Nanobody variants against a Thermococcus AsnC-family regulator

The nanobody covers a patch of beta strands and adjoining loops on its target, an AsnC-family transcriptional regulator from Thermococcus. This surface is largely aromatic and aliphatic, with a few charged side chains.

Target sequence: MIAFILITIQNGRENEIAENLKKIPEVKEAYTLYGDYDVIAKVEVENLQRLNELRNEILKENKGILYTETLICAR

Starting nanobody: EVQLVESGGGLVQPGGSLTLSCAASGFTFINFNMAWYRQAPGKKRELVAYIFNDGSILYMKSVKGRFTISRDNAKNSVYLQMNSLRAEDTAVYYCAAIPTATGDTYWGQGTLVTVSS

Co-folded model of the target and the binder:
């Protein structure tokens, strides 16, 4: 399944975090954004359980993330 | 030289529809993701809709189900079909080109959409 994780970053490390996200196999693309969100990640995961686990791993491993919003790509 | 030229803005009544267009030149269009942003008076510029170069689409919650983004790679163009317009949609709408490789985001000059009775 395809989902998008929008990430707001407080510490100015959005380029670093985008590059760290690209190292994760399930993260297919990651880019910095202008506006209320600082990074968009396109992810492909098997199910919703794995999506929630991946989001929590991202939050744990990347200091400075203020919040995330996850949007699931409907068919 | 990179150019993004928006068109299609105007005055429309609540519940009405508009189609915005963005014509791109000066870069290899398929190497860019495209987006529409908007900026209401006194507010920060915000993302509206984002279309990846492979056609994957993201809508912000405020516009999902009312707006449709599309791209035509043969015409180097991106579009925003806006339906069921509300007063809250009043803003200057900007086309953005985001490189899939290293580089800066390119911006158009914007087109004004006013939703008023």
């Amino acid at each position: 399944m395809i989902a998008f994780i929008l990430i707001t970053i407080q510490n100015g490390r959005e380029n670093e975090i985008a590059e760290n996200l690209k190292k994760i196999p399930e993260v297919k693309e990651a880019y910095t954004l202008y506006g209320d969100y600082d990074v968009i990640a396109k992810v492909e995961v098997e199910n919703l359980q794995r999506l929630n686990e991946l989001r929590n791993e991202i939050l744990k491993e990347n200091k400075g993330i203020l919040y995330t919003e996850t949007l699931i790509c409907a068919r | 030289e990179v150019q993004l030229v928006e068109s299609g803005g105007g005055l429309v009544q609540p519940g009405g529809s508009l189609t915005l267009s963005c014509a791109a030149s000066g870069f290899t269009f398929i190497n860019f993701n495209m987006a529409w942003y908007r900026q209401a008076p006194g507010k920060k510029r915000e993302l509206v809709a984002y279309i990846f170069n492979d056609g994957s689409i993201l809508y912000m919650k405020s516009v999902k189900g009312r707006f449709t983004i599309s791209r035509d790679n043969a015409k180097n163009s991106v579009y925003l079909q806006m339906n069921s317009l509300r007063a809250e949609d009043t803003a200057v709408y900007y086309c953005a080109a985001i490189p899939t490789a290293t580089g800066d985001t390119y911006w158009g000059q914007g087109t004004l959409v006013t939703v008023s009775s």

The structures and the effects of every mutation are computed, not measured. Numbering runs sequentially along each chain, without an antibody scheme.

At the start, the binder's CDR2 lays Y50, F52 and L58 across a patch that includes target F4, L33, I40 and L71, while its D54 and S56 engage target K42. Framework residues Y37, R45 and W107 gather around target Y34.

1. The predicted effect of L58Q on binding is detrimental. This CDR2 leucine rests against target F4, L6, I40 and L71, and with glutamine the binder has no reliable placement. A polar amide probably gains too little among these greasy side chains to pay for shedding its water. The starting design remains the running best.

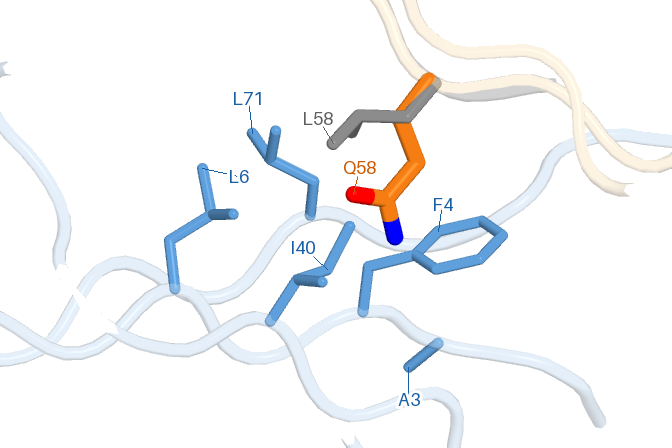
L58Q laid onto the earlier pose, with the old side chain gray, the new one orange and target A3, F4, L6, I40 and L71 blue. Only one of the repeated predictions is pictured each time, with dashes for its possible hydrogen bonds; only those that persist from model to model count as bonds in the text.

2. In modelled binding, the P99Y mutant is greatly improved. Proline and tyrosine alike only graze target Y31 from this CDR3 position, so the benefit looks indirect, perhaps from freeing the backbone of proline's ring. Binder L47, I98 and T105 now meet target L33, Y31 and Y34 respectively, although binder R45 leaves target Y34, and binder Y50 and L58 leave target I40. P99Y is carried forward.

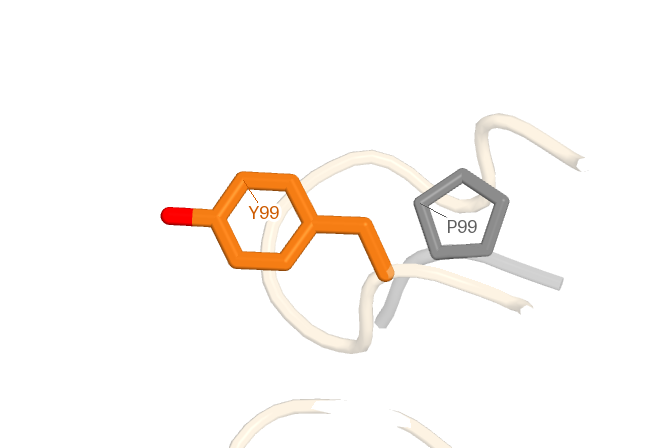
P99Y, with no target residue near enough to be drawn.

3. For N33P, the computed verdict is strongly destabilizing for binding. The CDR1 asparagine only brushes target E29 and Y31, yet the mutant yields no convincing complex. Such light contacts do not explain the loss, though proline may distort the local backbone. N33 stays.

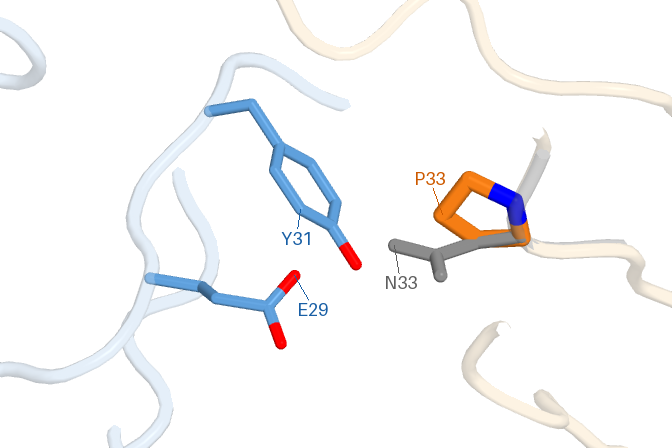
N33P beside target E29 and Y31.

4. It would seem that N33D leaves predicted affinity far lower. Aspartate is about the size of asparagine, but the binder no longer settles into a dependable orientation. A plausible cause is the negative charge introduced near target E29, and the mutation is dropped.

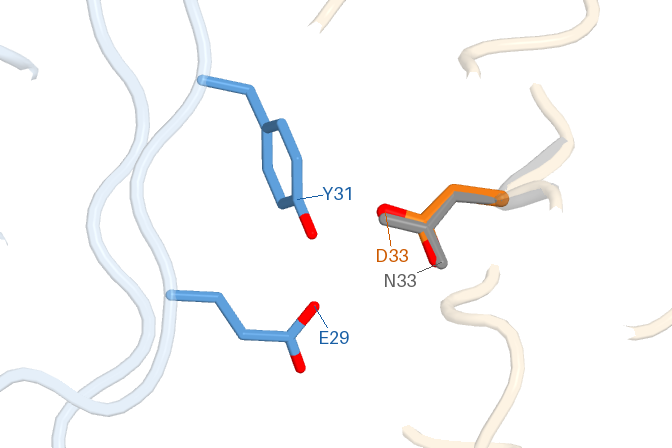
N33D superimposed on the earlier pose, with target E29 and Y31.

5. I57V is worth a look, because it is predicted to impair binding. The CDR2 isoleucine skims target F4, C73 and A74, whereas valine, one carbon shorter, reaches only F4. Even glancing contact with that target loop may count, and the running best keeps isoleucine.

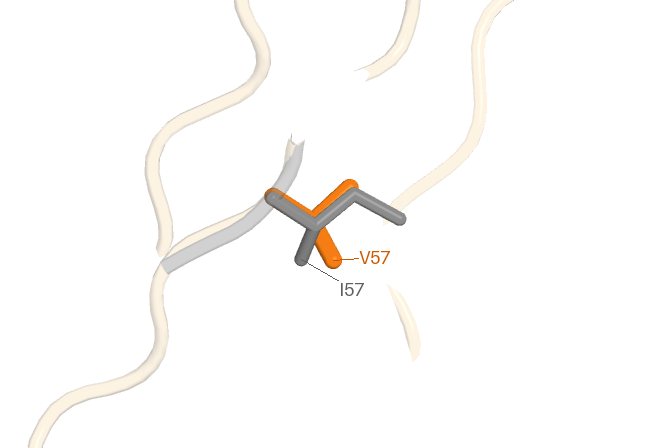
I57V, with no target residue within drawing distance.

6. The effect of L58I on modelled binding is unfavorable. Isoleucine keeps target F4 and L71 but loses L6, and the hydrogen bond from binder S56 to target K42 disappears. Branching next to the backbone may fit poorly here and unsettle the neighboring part of CDR2. Leucine is retained.

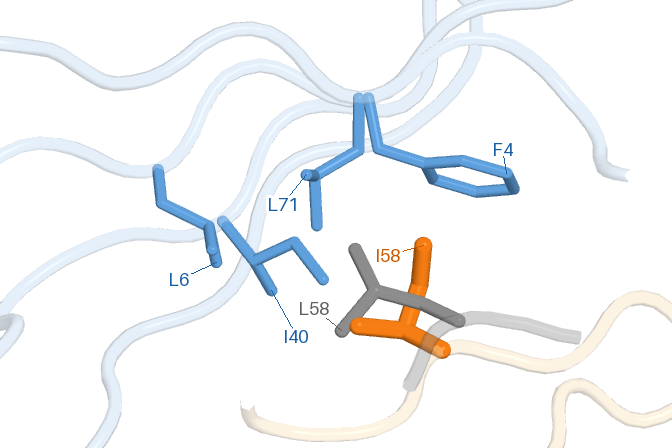
L58I among target F4, L6, I40 and L71.

7. As for binding, the S56D mutant is predicted to be improved. The CDR2 serine's hydrogen bond to target K42 becomes a salt bridge, and the aspartate also lies against target K42 and C73. Next door, binder I57 now sits on target A74 and makes a backbone-to-backbone hydrogen bond with it. Charge pairing probably helps seat this stretch, and S56D joins P99Y in the running best.

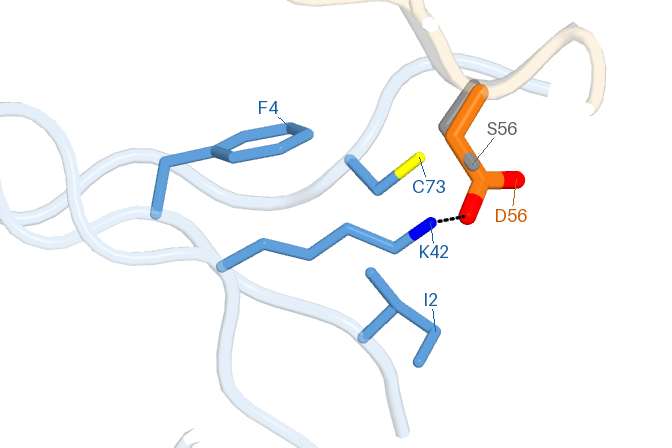
S56D with target I2, F4, K42 and C73.

8. The verdict on T100W is a large predicted destabilization of the complex. The CDR3 threonine leans on target Y31, while the tryptophan mutant cannot be placed with confidence. The indole may simply be too bulky for the space, so threonine stays.

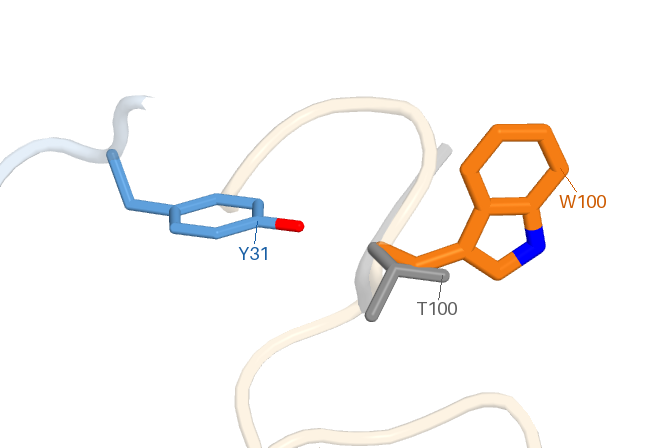
T100W laid onto the earlier pose beside target Y31.

9. L58I, now in the D56 background, appears to leave computed affinity much lower. Target L6 is again lost from its contacts. Binder F52 and D56 stop packing against target K42, with D56 picking up target F4, and the backbone bond between binder I57 and target A74 breaks. That bond was not there to lose the first time, which may explain the larger penalty. The running best is unchanged.

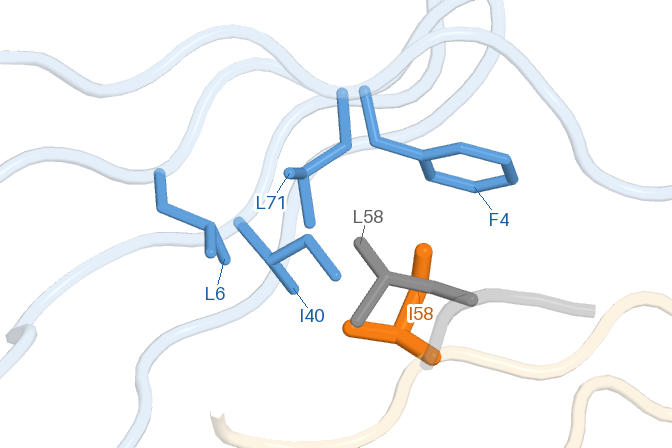
L58I with target F4, L6, I40 and L71.

10. Y50Q deserves a look, because it severely impairs modelled binding. The CDR2 tyrosine covers target L33, and with glutamine no trustworthy arrangement emerges. A flexible amide is presumably a poor substitute for a broad ring against leucine. Y50 is kept.

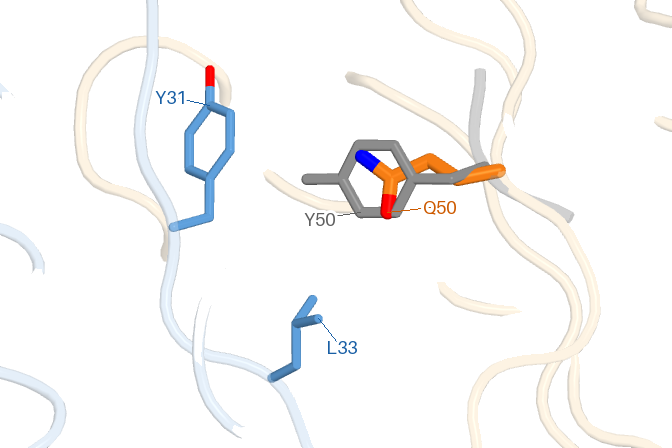
Y50Q near target Y31 and L33.

11. The expected effect of Y50T/L58W on binding is strongly detrimental. The pair shrinks the side chain over target L33 and enlarges the one against target F4, L6 and L71, leaving the binding mode uncertain. A gap at one position or crowding at the other could be responsible, but the two cannot be separated. Neither is carried forward.

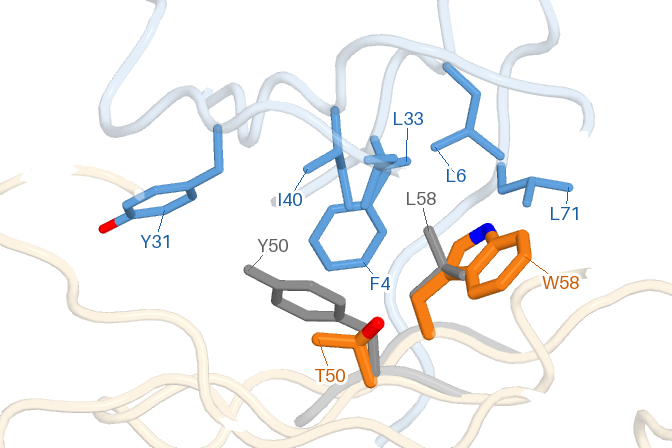
Y50T/L58W overlaid on the earlier pose, with target F4, L6, Y31, L33, I40 and L71.

12. In predicted binding, the D56V mutant is badly impaired. Valine finds target F4 but gives up the salt bridge to target K42 and the contact with C73. The backbone bond from binder I57 to target A74 also goes, as does binder F52's contact with target I40. Hydrophobic contact apparently cannot replace the charge pair, so aspartate stays.

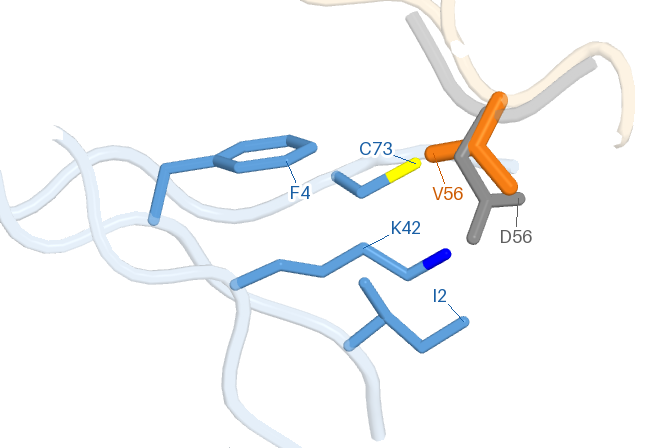
D56V with target I2, F4, K42 and C73.

13. For N53S/L58P, the computed verdict is stabilizing for binding. Neither residue at CDR2 position 53 holds a steady contact, and proline at 58 keeps target F4 and L71 while losing L6, so L6 looks dispensable. Binder N33 and Y50 gain contact with target Y31 and I40 respectively, and binder Y37 hydrogen-bonds to the backbone of target Y34. Binder E46 also no longer sits near the like charge of target D36. Proline may hold CDR2 in a useful shape, but neither mutation is tested alone. Both enter the running best.

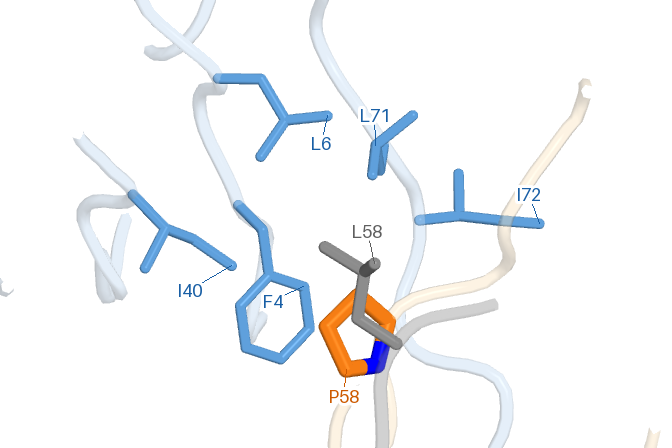
L58P among target F4, L6, I40, L71 and I72.

14. It would seem that F52I leaves expected affinity far lower. This CDR2 phenylalanine spans target F4, E29, Y31, I40 and K42, and without it the binder finds no well-defined position. Isoleucine is hydrophobic too, but probably lacks the reach and flat face to bridge them. F52 stays.

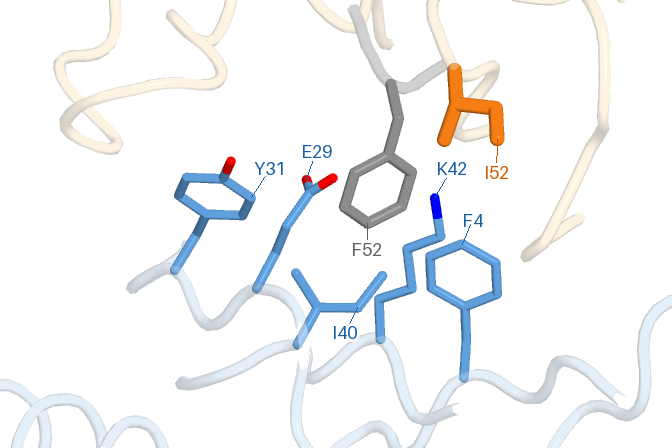
F52I with target F4, E29, Y31, I40 and K42.

15. N33L merits attention, because it sharply weakens predicted binding. Leucine touches target Y31 as asparagine now does, and the differences lie in the framework. Binder R45 regains target Y34, but binder L47 leaves target L33, and binder K61 loses its salt bridge to target E69 and its hydrogen bond to the backbone of T70. This suggests that the whole nanobody shifts, and the mutation is discarded.

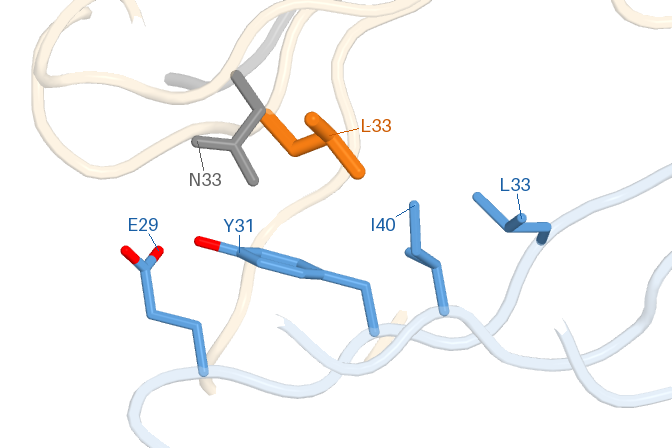
N33L near target E29, Y31, L33 and I40.

16. The modelled effect of N33H on binding is detrimental. Histidine stays against target Y31 and adds hydrogen bonds to it and to target E29. However, binder I98 and T100 no longer pack against that tyrosine, although T100 gains a backbone hydrogen bond to it. The new polar bonds may not repay the lost CDR3 packing, and asparagine remains.

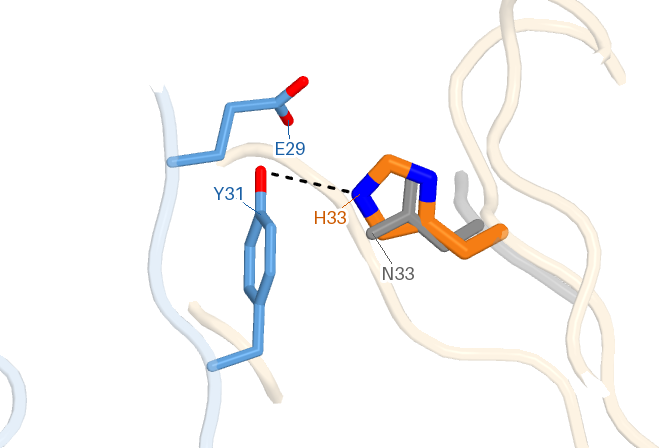
N33H beside target E29 and Y31.

17. Binding-wise, the P58I/I98Q mutant is predicted to be impaired. Isoleucine keeps target F4 and L71, while the CDR3 glutamine keeps target Y31 and adds a hydrogen bond to the backbone of T32. Against that, binder Y37 loses its bond to target Y34, and binder Y50 and D56 lose their packing against target I40 and K42 respectively. This echoes the earlier isoleucines at 58, though glutamine may contribute. Neither is kept.

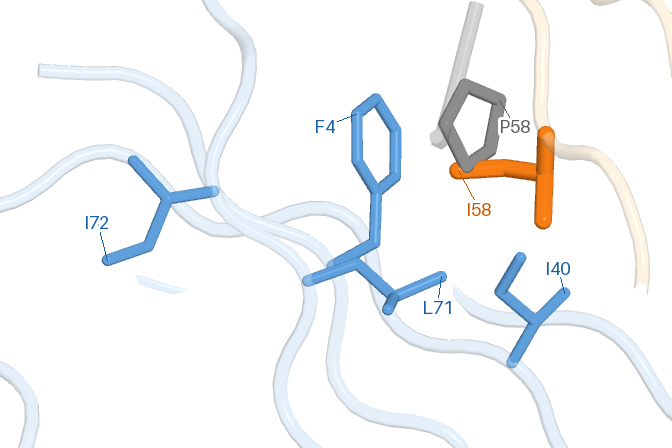
P58I with target F4, I40, L71 and I72.

18. The computed verdict on Y59N is roughly neutral for binding. Both residues lie against target I72 and A74 and pair with the backbone of I72 through their own, which may explain the tolerance at this CDR2 position. Binder M60 gains target L6, while binder P58 loses target L71 and binder K61 its bonds to target E69 and T70, with little net effect. The running best keeps tyrosine.

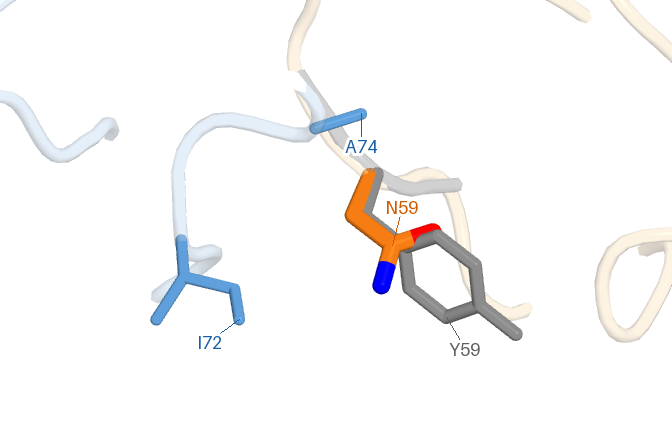
Y59N beside target I72 and A74.

The best design overall is mutant 13, which carries N53S/S56D/L58P/P99Y and is predicted to bind far better than the start.

Final nanobody: EVQLVESGGGLVQPGGSLTLSCAASGFTFINFNMAWYRQAPGKKRELVAYIFSDGDIPYMKSVKGRFTISRDNAKNSVYLQMNSLRAEDTAVYYCAAIYTATGDTYWGQGTLVTVSS

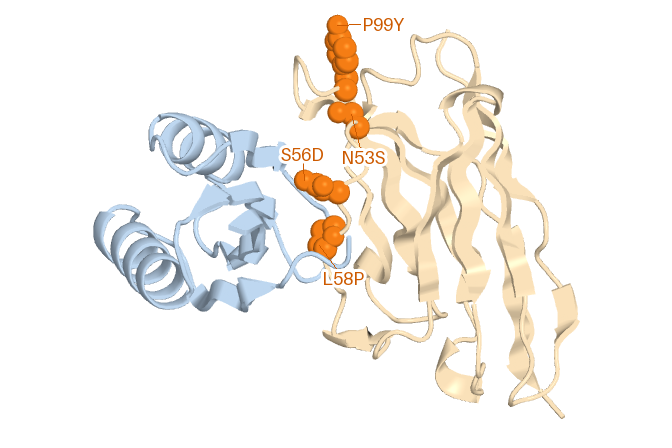
The whole final complex, target pale blue and binder pale orange, with the side chains that differ from the start as orange spheres.

Against this target, the predictions favor a CDR2 that covers the hydrophobic strands with aromatics at 50 and 52 and a compact nonpolar residue at 58, best as proline paired with S53. They favor aspartate at 56, joining binder D54 at target K42, and backbone pairing from binder 57 and 59 to target A74 and I72, with isoleucine preferred to valine at 57. In the preferred model, binder N33, I98 and T100 surround target Y31, binder Y37, T105 and W107 enclose target Y34, and binder K61 pairs with target E69. Tyrosine is much preferred to proline at 99, despite scarcely meeting the target. The predictions argue against replacing N33, removing the rings at 50 and 52 or the charge at 56, and placing isoleucine or glutamine at 58 or tryptophan at 100.